# A nanobody against a bacterial DUF1499 protein

The target was a bacterial DUF1499 domain-containing protein, possibly a single domain of it: MFNFSGKRPENLGVTDGKLNACPGTPNCVCSQSDRPQEKIEALPAVSLDQLRQVIEGLERTTIIKQTDNYLYAEFKSKLMGFVDDVEFFHDGQAIQVRSASRLGKSDLGANRERVEMIRSAIQFM

The starting binder was this nanobody: QVQLVESGGGSVQAGGSLRLSCAASGYTSGILSIGWFRQAPGKEREGVAALYPRSGYTYYADSVKGRFTVSLDNAKNTVYLQMNSLKPEDTALYYCAAYARVLGALTDYAYRYYWGQGTQVTVSA

Predicted complex (target, then binder):
Amino acid sequence: MFNFSGKRPENLGVTDGKLNACPGTPNCVCSQSDRPQEKIEALPAVSLDQLRQVIEGLERTTIIKQTDNYLYAEFKSKLMGFVDDVEFFHDGQAIQVRSASRLGKSDLGANRERVEMIRSAIQFM
Amino acid sequence: QVQLVESGGGSVQAGGSLRLSCAASGYTSGILSIGWFRQAPGKEREGVAALYPRSGYTYYADSVKGRFTVSLDNAKNTVYLQMNSLKPEDTALYYCAAYARVLGALTDYAYRYYWGQGTQVTVSA
Repeated sequence: MFNFSGKRPENLGVTDGKLNACPGTPNCVCSQSDRPQEKIEALPAVSLDQLRQVIEGLERTTIIKQTDNYLYAEFKSKLMGFVDDVEFFHDGQAIQVRSASRLGKSDLGANRERVEMIRSAIQFM
Repeated sequence: QVQLVESGGGSVQAGGSLRLSCAASGYTSGILSIGWFRQAPGKEREGVAALYPRSGYTYYADSVKGRFTVSLDNAKNTVYLQMNSLKPEDTALYYCAAYARVLGALTDYAYRYYWGQGTQVTVSA
């Protein structure tokens, strides 16, 4: 089994109502970004418990942290073990989301596809 | 464009079974999820079951869990809905739906639902 997991970031979370900005590399999407290449639509304002149920149904995911308004999960790739760090912040009107690869420069669209998969699953609830 | 054609609808007495098929054609490589919605007269369209081919995630509405099974035949690009133990309240127009990338956009991050025309299922007491 290949393992390119890297080290878990220490600075994740919500600061002043915002998730961290994307670093500019094409391996990060964020709903609070104004840059088109990073921008993704926020998720519908379902409860974080409902969101957790969706995430727990997905392969190769690990919930790292959940509070009343914040959820952080790791998503590991099938073959190489790359880890994407996915954060959700329920701001009262929507779930803001940031999905970023821990290593590398490009994700071949994986972070955007993953958020869109989650969005689609929420809409079936 | 993704095109979806449903078949297999019909009339059956309560307790019976039906199998719906949804043949996908066109830009099928862009499909993120594919599944079934239904709409009874005077009611809102509701999600029934969905399959996410890349992740293997499946979703079932609570009202159909244990009775309905969604499956995929990759060779035929066809999704099936096996409906067992049918009840009169399952009577509805059943739609195949795919959540898929938009073909030909300069930004390949747009996703939309594509819908079939529906197949009627009628369950008599």

The site comprised a target helix running through Arg112 to Phe124, and a second helix and loop spanning Gln53 to Arg60. Numbering is sequential along each chain, with no antibody scheme. Nothing here was measured: every structure and every effect was predicted. Each design was made from, and compared with, the best one so far, called the parent.

## Design 1

Mutating tyrosine 111 to lysine, in the binder's CDR3, made predicted affinity fall sharply. The ring had rested against target Glu116. Lysine offered a complementary charge, yet no reliable pose emerged, suggesting that the ring's broad surface mattered more.

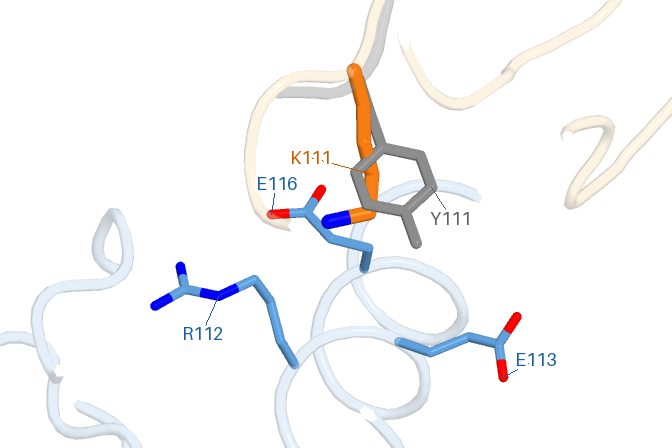
Tyrosine 111 to lysine, overlaid on the parent's pose near Arg112, Glu113 and Glu116, with the old side chain gray, the new one orange and target residues blue. Dashes in these pictures mark polar contacts in a single prediction; some don't hold up in repeat predictions, and the text doesn't count them.

## Design 2

Changing tyrosine 109 to leucine, also in CDR3, left predicted affinity about level. Both side chains lay against target Arg112, so this contact apparently needed no aromatic ring. The parent stayed.

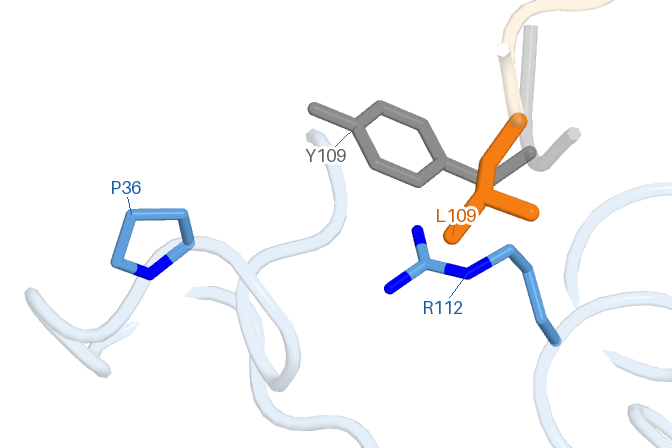
Tyrosine 109 to leucine, with target Pro36 and Arg112.

## Design 3

With tyrosine 52 to phenylalanine, in CDR2, predicted affinity rose. The ring kept its contacts with target Met117, Ser120 and Ala121 but gave up hydrogen bonds to the latter two, and binder Tyr59 lost its bond to the target's Phe124 backbone. Burying a hydroxyl means stripping away its water, a cost those bonds may not have repaid. This became the parent.

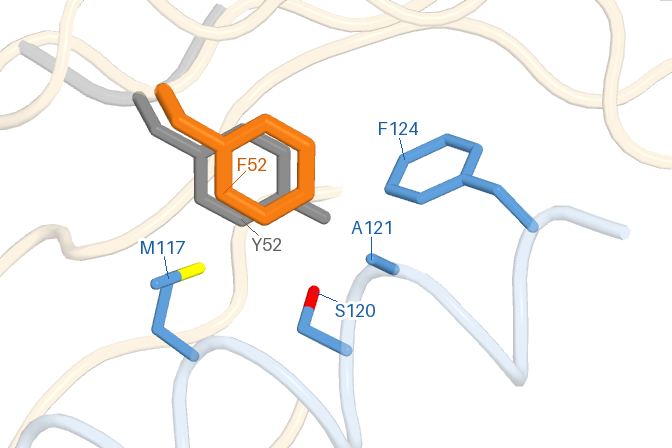
Tyrosine 52 to phenylalanine, among target Met117, Ser120, Ala121 and Phe124.

## Design 4

Serine 55 to arginine, in CDR2, made little difference to predicted affinity. Serine had grazed target Glu59. Arginine reached Met117 and formed a salt bridge with Glu113, while binder Tyr59 regained its backbone bond. However, the new positive charge sat near target Arg60, which may have cancelled the gains. The mutation was not kept.

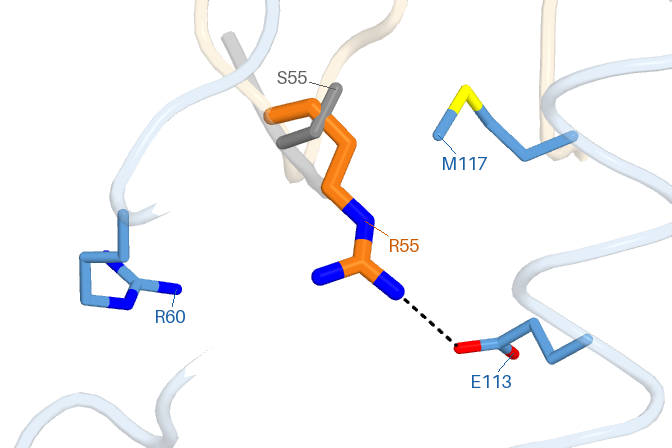
Serine 55 to arginine, with target Arg60, Glu113 and Met117.

## Design 5

Predicted affinity fell when CDR1's serine 33 was changed to lysine. Lysine retained the hydrogen bond to target Ser120 and added a salt bridge with Glu116, but approached the like-charged Arg119. The pose shifted, pulling binder Phe37 off target Phe124 and breaking binder Tyr99's bond to Glu116. The long side chain probably did not fit.

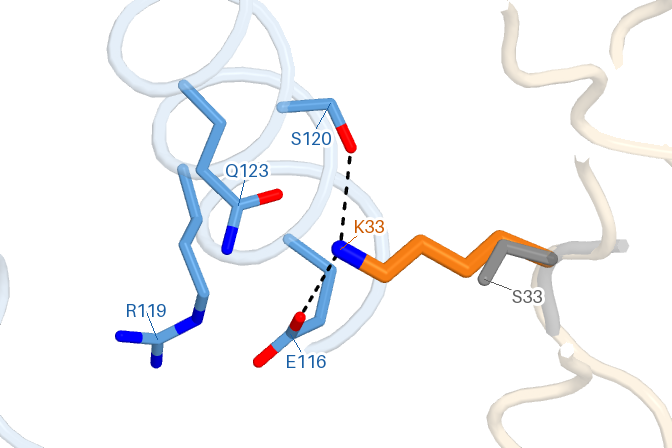
Serine 33 to lysine near target Glu116, Arg119 and Ser120, with the parent overlaid on the new pose.

## Design 6

Arginine 54 to tryptophan, in CDR2, held predicted affinity roughly steady. The salt bridge to target Glu113 disappeared and tryptophan found no lasting partner, although binder Phe52 gained contact with target Phe124. The bridge seemed dispensable, as exposed ones often are. The parent was unchanged.

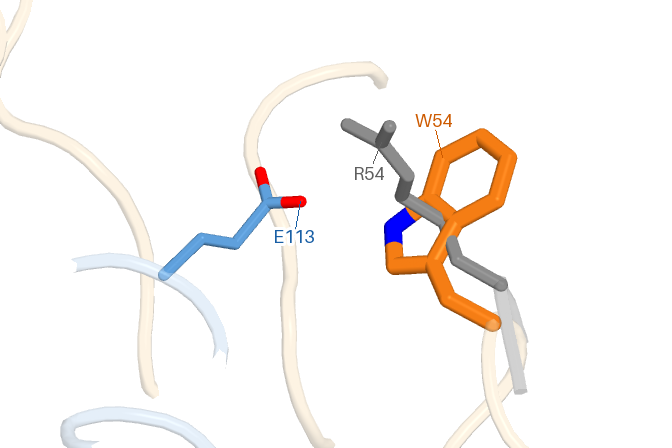
Arginine 54 to tryptophan, beside target Glu113.

## Design 7

Leucine 106 to alanine, in CDR3, raised predicted affinity. Neither residue touched the target consistently. Binder Tyr59 recovered its bond to the target's Phe124 backbone, but that had also happened in design 4 without benefit, so the contacts did not explain the gain. The mutation was carried forward.

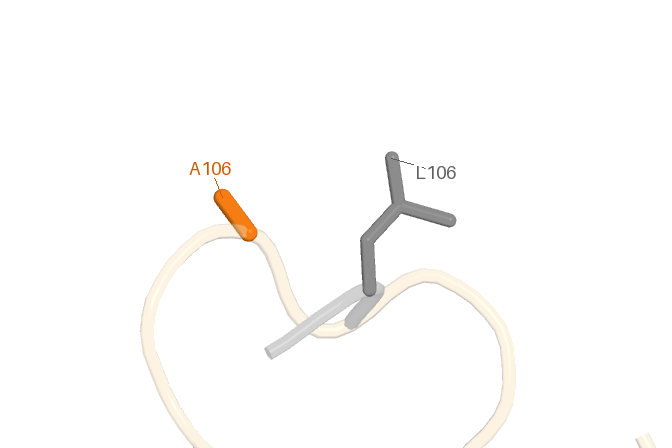
Leucine 106 to alanine, with the parent overlaid on the new pose and no target residue close enough to draw.

## Design 8

After glycine 35 was mutated to alanine, in CDR1, predicted affinity fell steeply. Glycine had just brushed target Phe124, and alanine made no stable contact. The binder shifted, losing its Ser33 bond to target Ser120 and its Phe37 contact with Phe124. Even a methyl group seemed too much here.

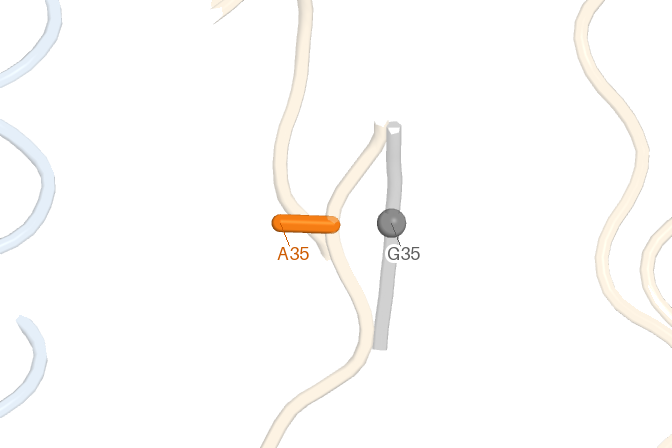
Glycine 35 to alanine, with the parent overlaid on the new pose and no target residue within drawing range.

## Design 9

Phenylalanine 52 to lysine brought a large fall in predicted affinity. The CDR2 ring had covered target Met117, Ser120, Ala121 and Phe124, whereas lysine gave no dependable pose. Together with design 3, this suggested that the largely nonpolar patch favored a nonpolar partner.

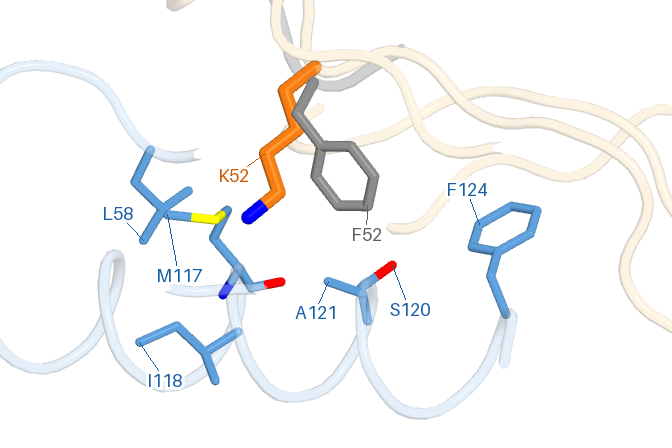
Phenylalanine 52 to lysine, overlaid on the parent's pose near target Met117, Ser120, Ala121 and Phe124.

## Design 10

Leucine 32 to lysine, in CDR1, sent predicted affinity far down. Leucine had nestled against target Glu113, Glu116 and Met117. Despite those acidic neighbors, the lysine variant could not be placed with confidence. Glutamate has a hydrocarbon stem as well as a charge, and leucine was probably using those stems alongside the methionine.

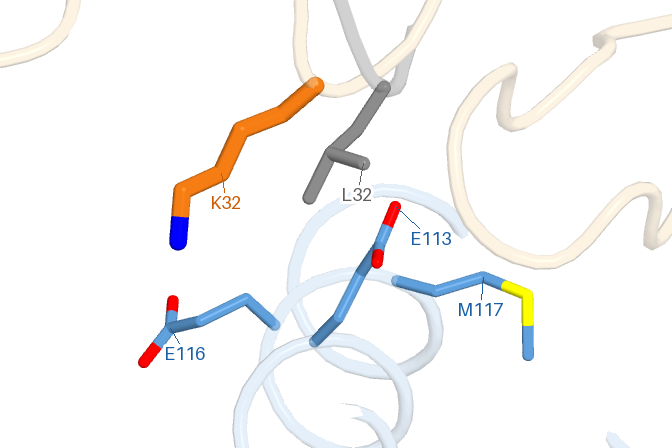
Leucine 32 to lysine, with target Glu113, Glu116 and Met117.

## Design 11

Predicted affinity fell with glycine 56 to leucine, in CDR2. Leucine turned a glancing contact with target Glu59 into a fuller one, and the binder gained contacts at Gln123 and Phe124. But binder Phe52 left target Ser120, and binder Tyr59 lost its backbone bond. The loop may have needed glycine's flexibility.

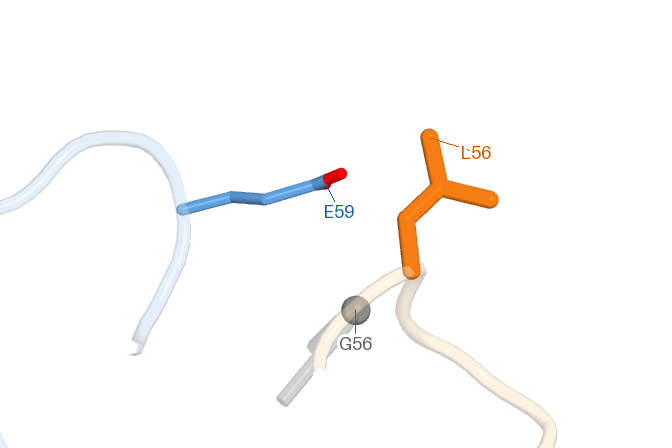
Glycine 56 to leucine, beside target Glu59.

## Design 12

Tyrosine 57 to tryptophan, in CDR2, lowered predicted affinity. Tyrosine had touched target Val54, Gly57, Leu58 and Ala121, while tryptophan kept only Gly57 and Ala121. Binder Phe37 and Tyr113 picked up target Gln123, but the larger ring apparently sat poorly between the helices.

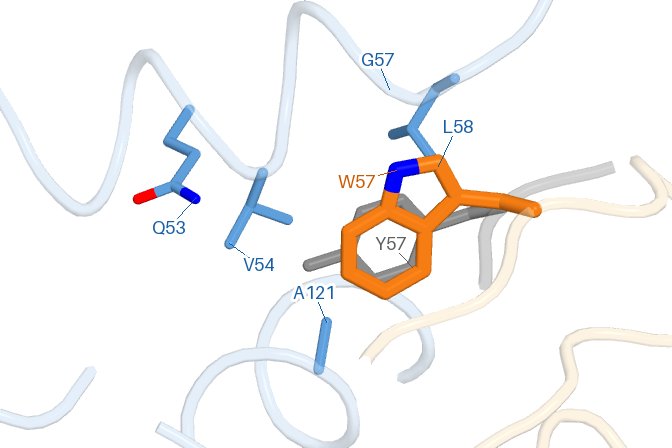
Tyrosine 57 to tryptophan, with target Val54, Gly57, Leu58 and Ala121.

## Design 13

When tyrosine 113 became tryptophan, in CDR3, predicted affinity rose. A hydrogen bond to target Ser120 gave way to packing across Ser120, Gln123 and Phe124, and binder Phe37 also reached Gln123. The broader ring probably covered the end of the helix better. This design became the parent.

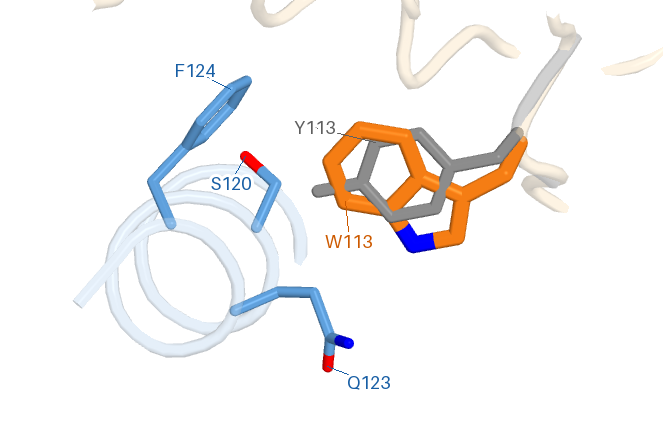
Tyrosine 113 to tryptophan, against target Ser120, Gln123 and Phe124.

## Design 14

Tyrosine 99 to arginine, in CDR3, produced a fall in predicted affinity. Tyrosine had hydrogen-bonded to target Glu116 while lying against it and Ser120. Arginine bonded to both, including a salt bridge with Glu116, but lost the packing and came near target Arg119. Binder Ser33 also lost its bond to Ser120. The new polar contacts apparently could not replace the ring.

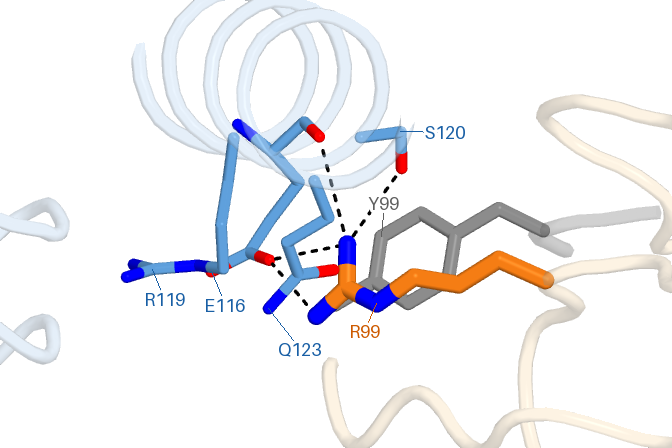
Tyrosine 99 to arginine, with target Glu116, Arg119 and Ser120.

## Design 15

Predicted affinity hardly moved with tyrosine 57 to threonine. Threonine gave up target Val54 and Leu58 but bonded to the Gly57 backbone. Binder Phe52 and Tyr59 left target Phe124 and engaged Leu58 and Val54, respectively, perhaps compensating. Position 57 thus tolerated a smaller residue better than the larger one tried earlier. The parent stayed.

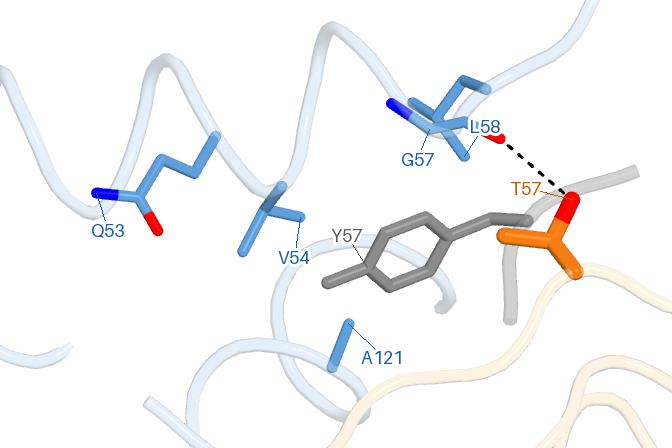
Tyrosine 57 to threonine, with target Val54, Gly57, Leu58 and Ala121.

## Design 16

Serine 33 to leucine cut predicted affinity severely. The hydrogen bond to target Ser120 vanished, and the binder took a different pose, with leucine against target Ala121 and Phe124. Since lysine had also displaced the binder, this CDR1 position seemed to need a small residue.

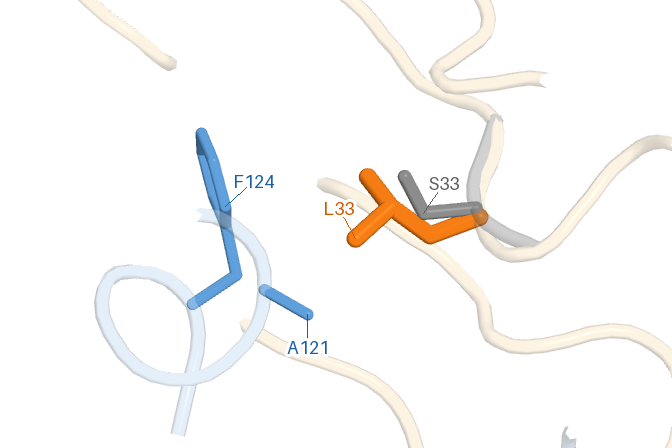
Serine 33 to leucine near target Ala121 and Phe124, with the parent overlaid on the new pose.

## Design 17

With tyrosine 99 to isoleucine, predicted affinity fell a long way. Isoleucine could not hydrogen-bond to target Glu116 and instead met Ser120, Ala121 and Phe124. As the pose slid, binder Leu32 left target Glu113 and Glu116, and binder Ser33 lost Ser120. Taken with the arginine result, this suggested that both tyrosine's ring and its hydroxyl were useful.

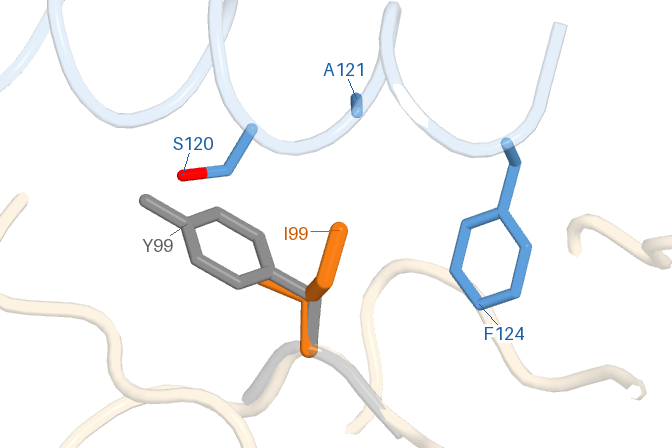
Tyrosine 99 to isoleucine near target Ser120, Ala121 and Phe124, with the parent overlaid on the new pose.

## The resulting binder

Design 13 was the best overall, combining tyrosine 52 to phenylalanine, leucine 106 to alanine and tyrosine 113 to tryptophan. Its interface was modelled confidently, and its predicted affinity was far above that of the start.

Its sequence was: QVQLVESGGGSVQAGGSLRLSCAASGYTSGILSIGWFRQAPGKEREGVAALFPRSGYTYYADSVKGRFTVSLDNAKNTVYLQMNSLKPEDTALYYCAAYARVLGAATDYAYRWYWGQGTQVTVSA

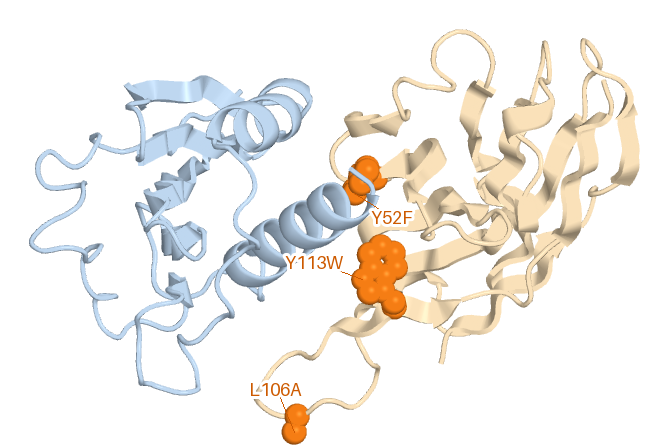
The final complex, with the target pale blue, the binder pale orange and the mutated side chains as orange spheres.

## What this target wants

The predictions favored close packing along the target helix from Glu113 to Phe124. On the binder, that meant nonpolar Leu32 against Glu113, Glu116 and Met117, Phe52 over Met117 and Ala121, and a broad Trp113 across Ser120, Gln123 and Phe124. They favored tyrosines at 99 and 111 against target Glu116, and a small hydrogen-bonding Ser33 facing Ser120. Binder Phe37, Ala50 and Tyr59 also surrounded target Phe124, though they were never varied.

Binder positions 54, 55 and 109 tolerated the changes tried, and alanine was preferred to leucine at 106 for unclear reasons. The predictions argued against replacing the binder's glycines at 35 and 56, or adding bulk at 33 and 57. They also disfavored trading packed side chains for positive charges: although the site carried glutamates, no added lysine or arginine raised predicted affinity.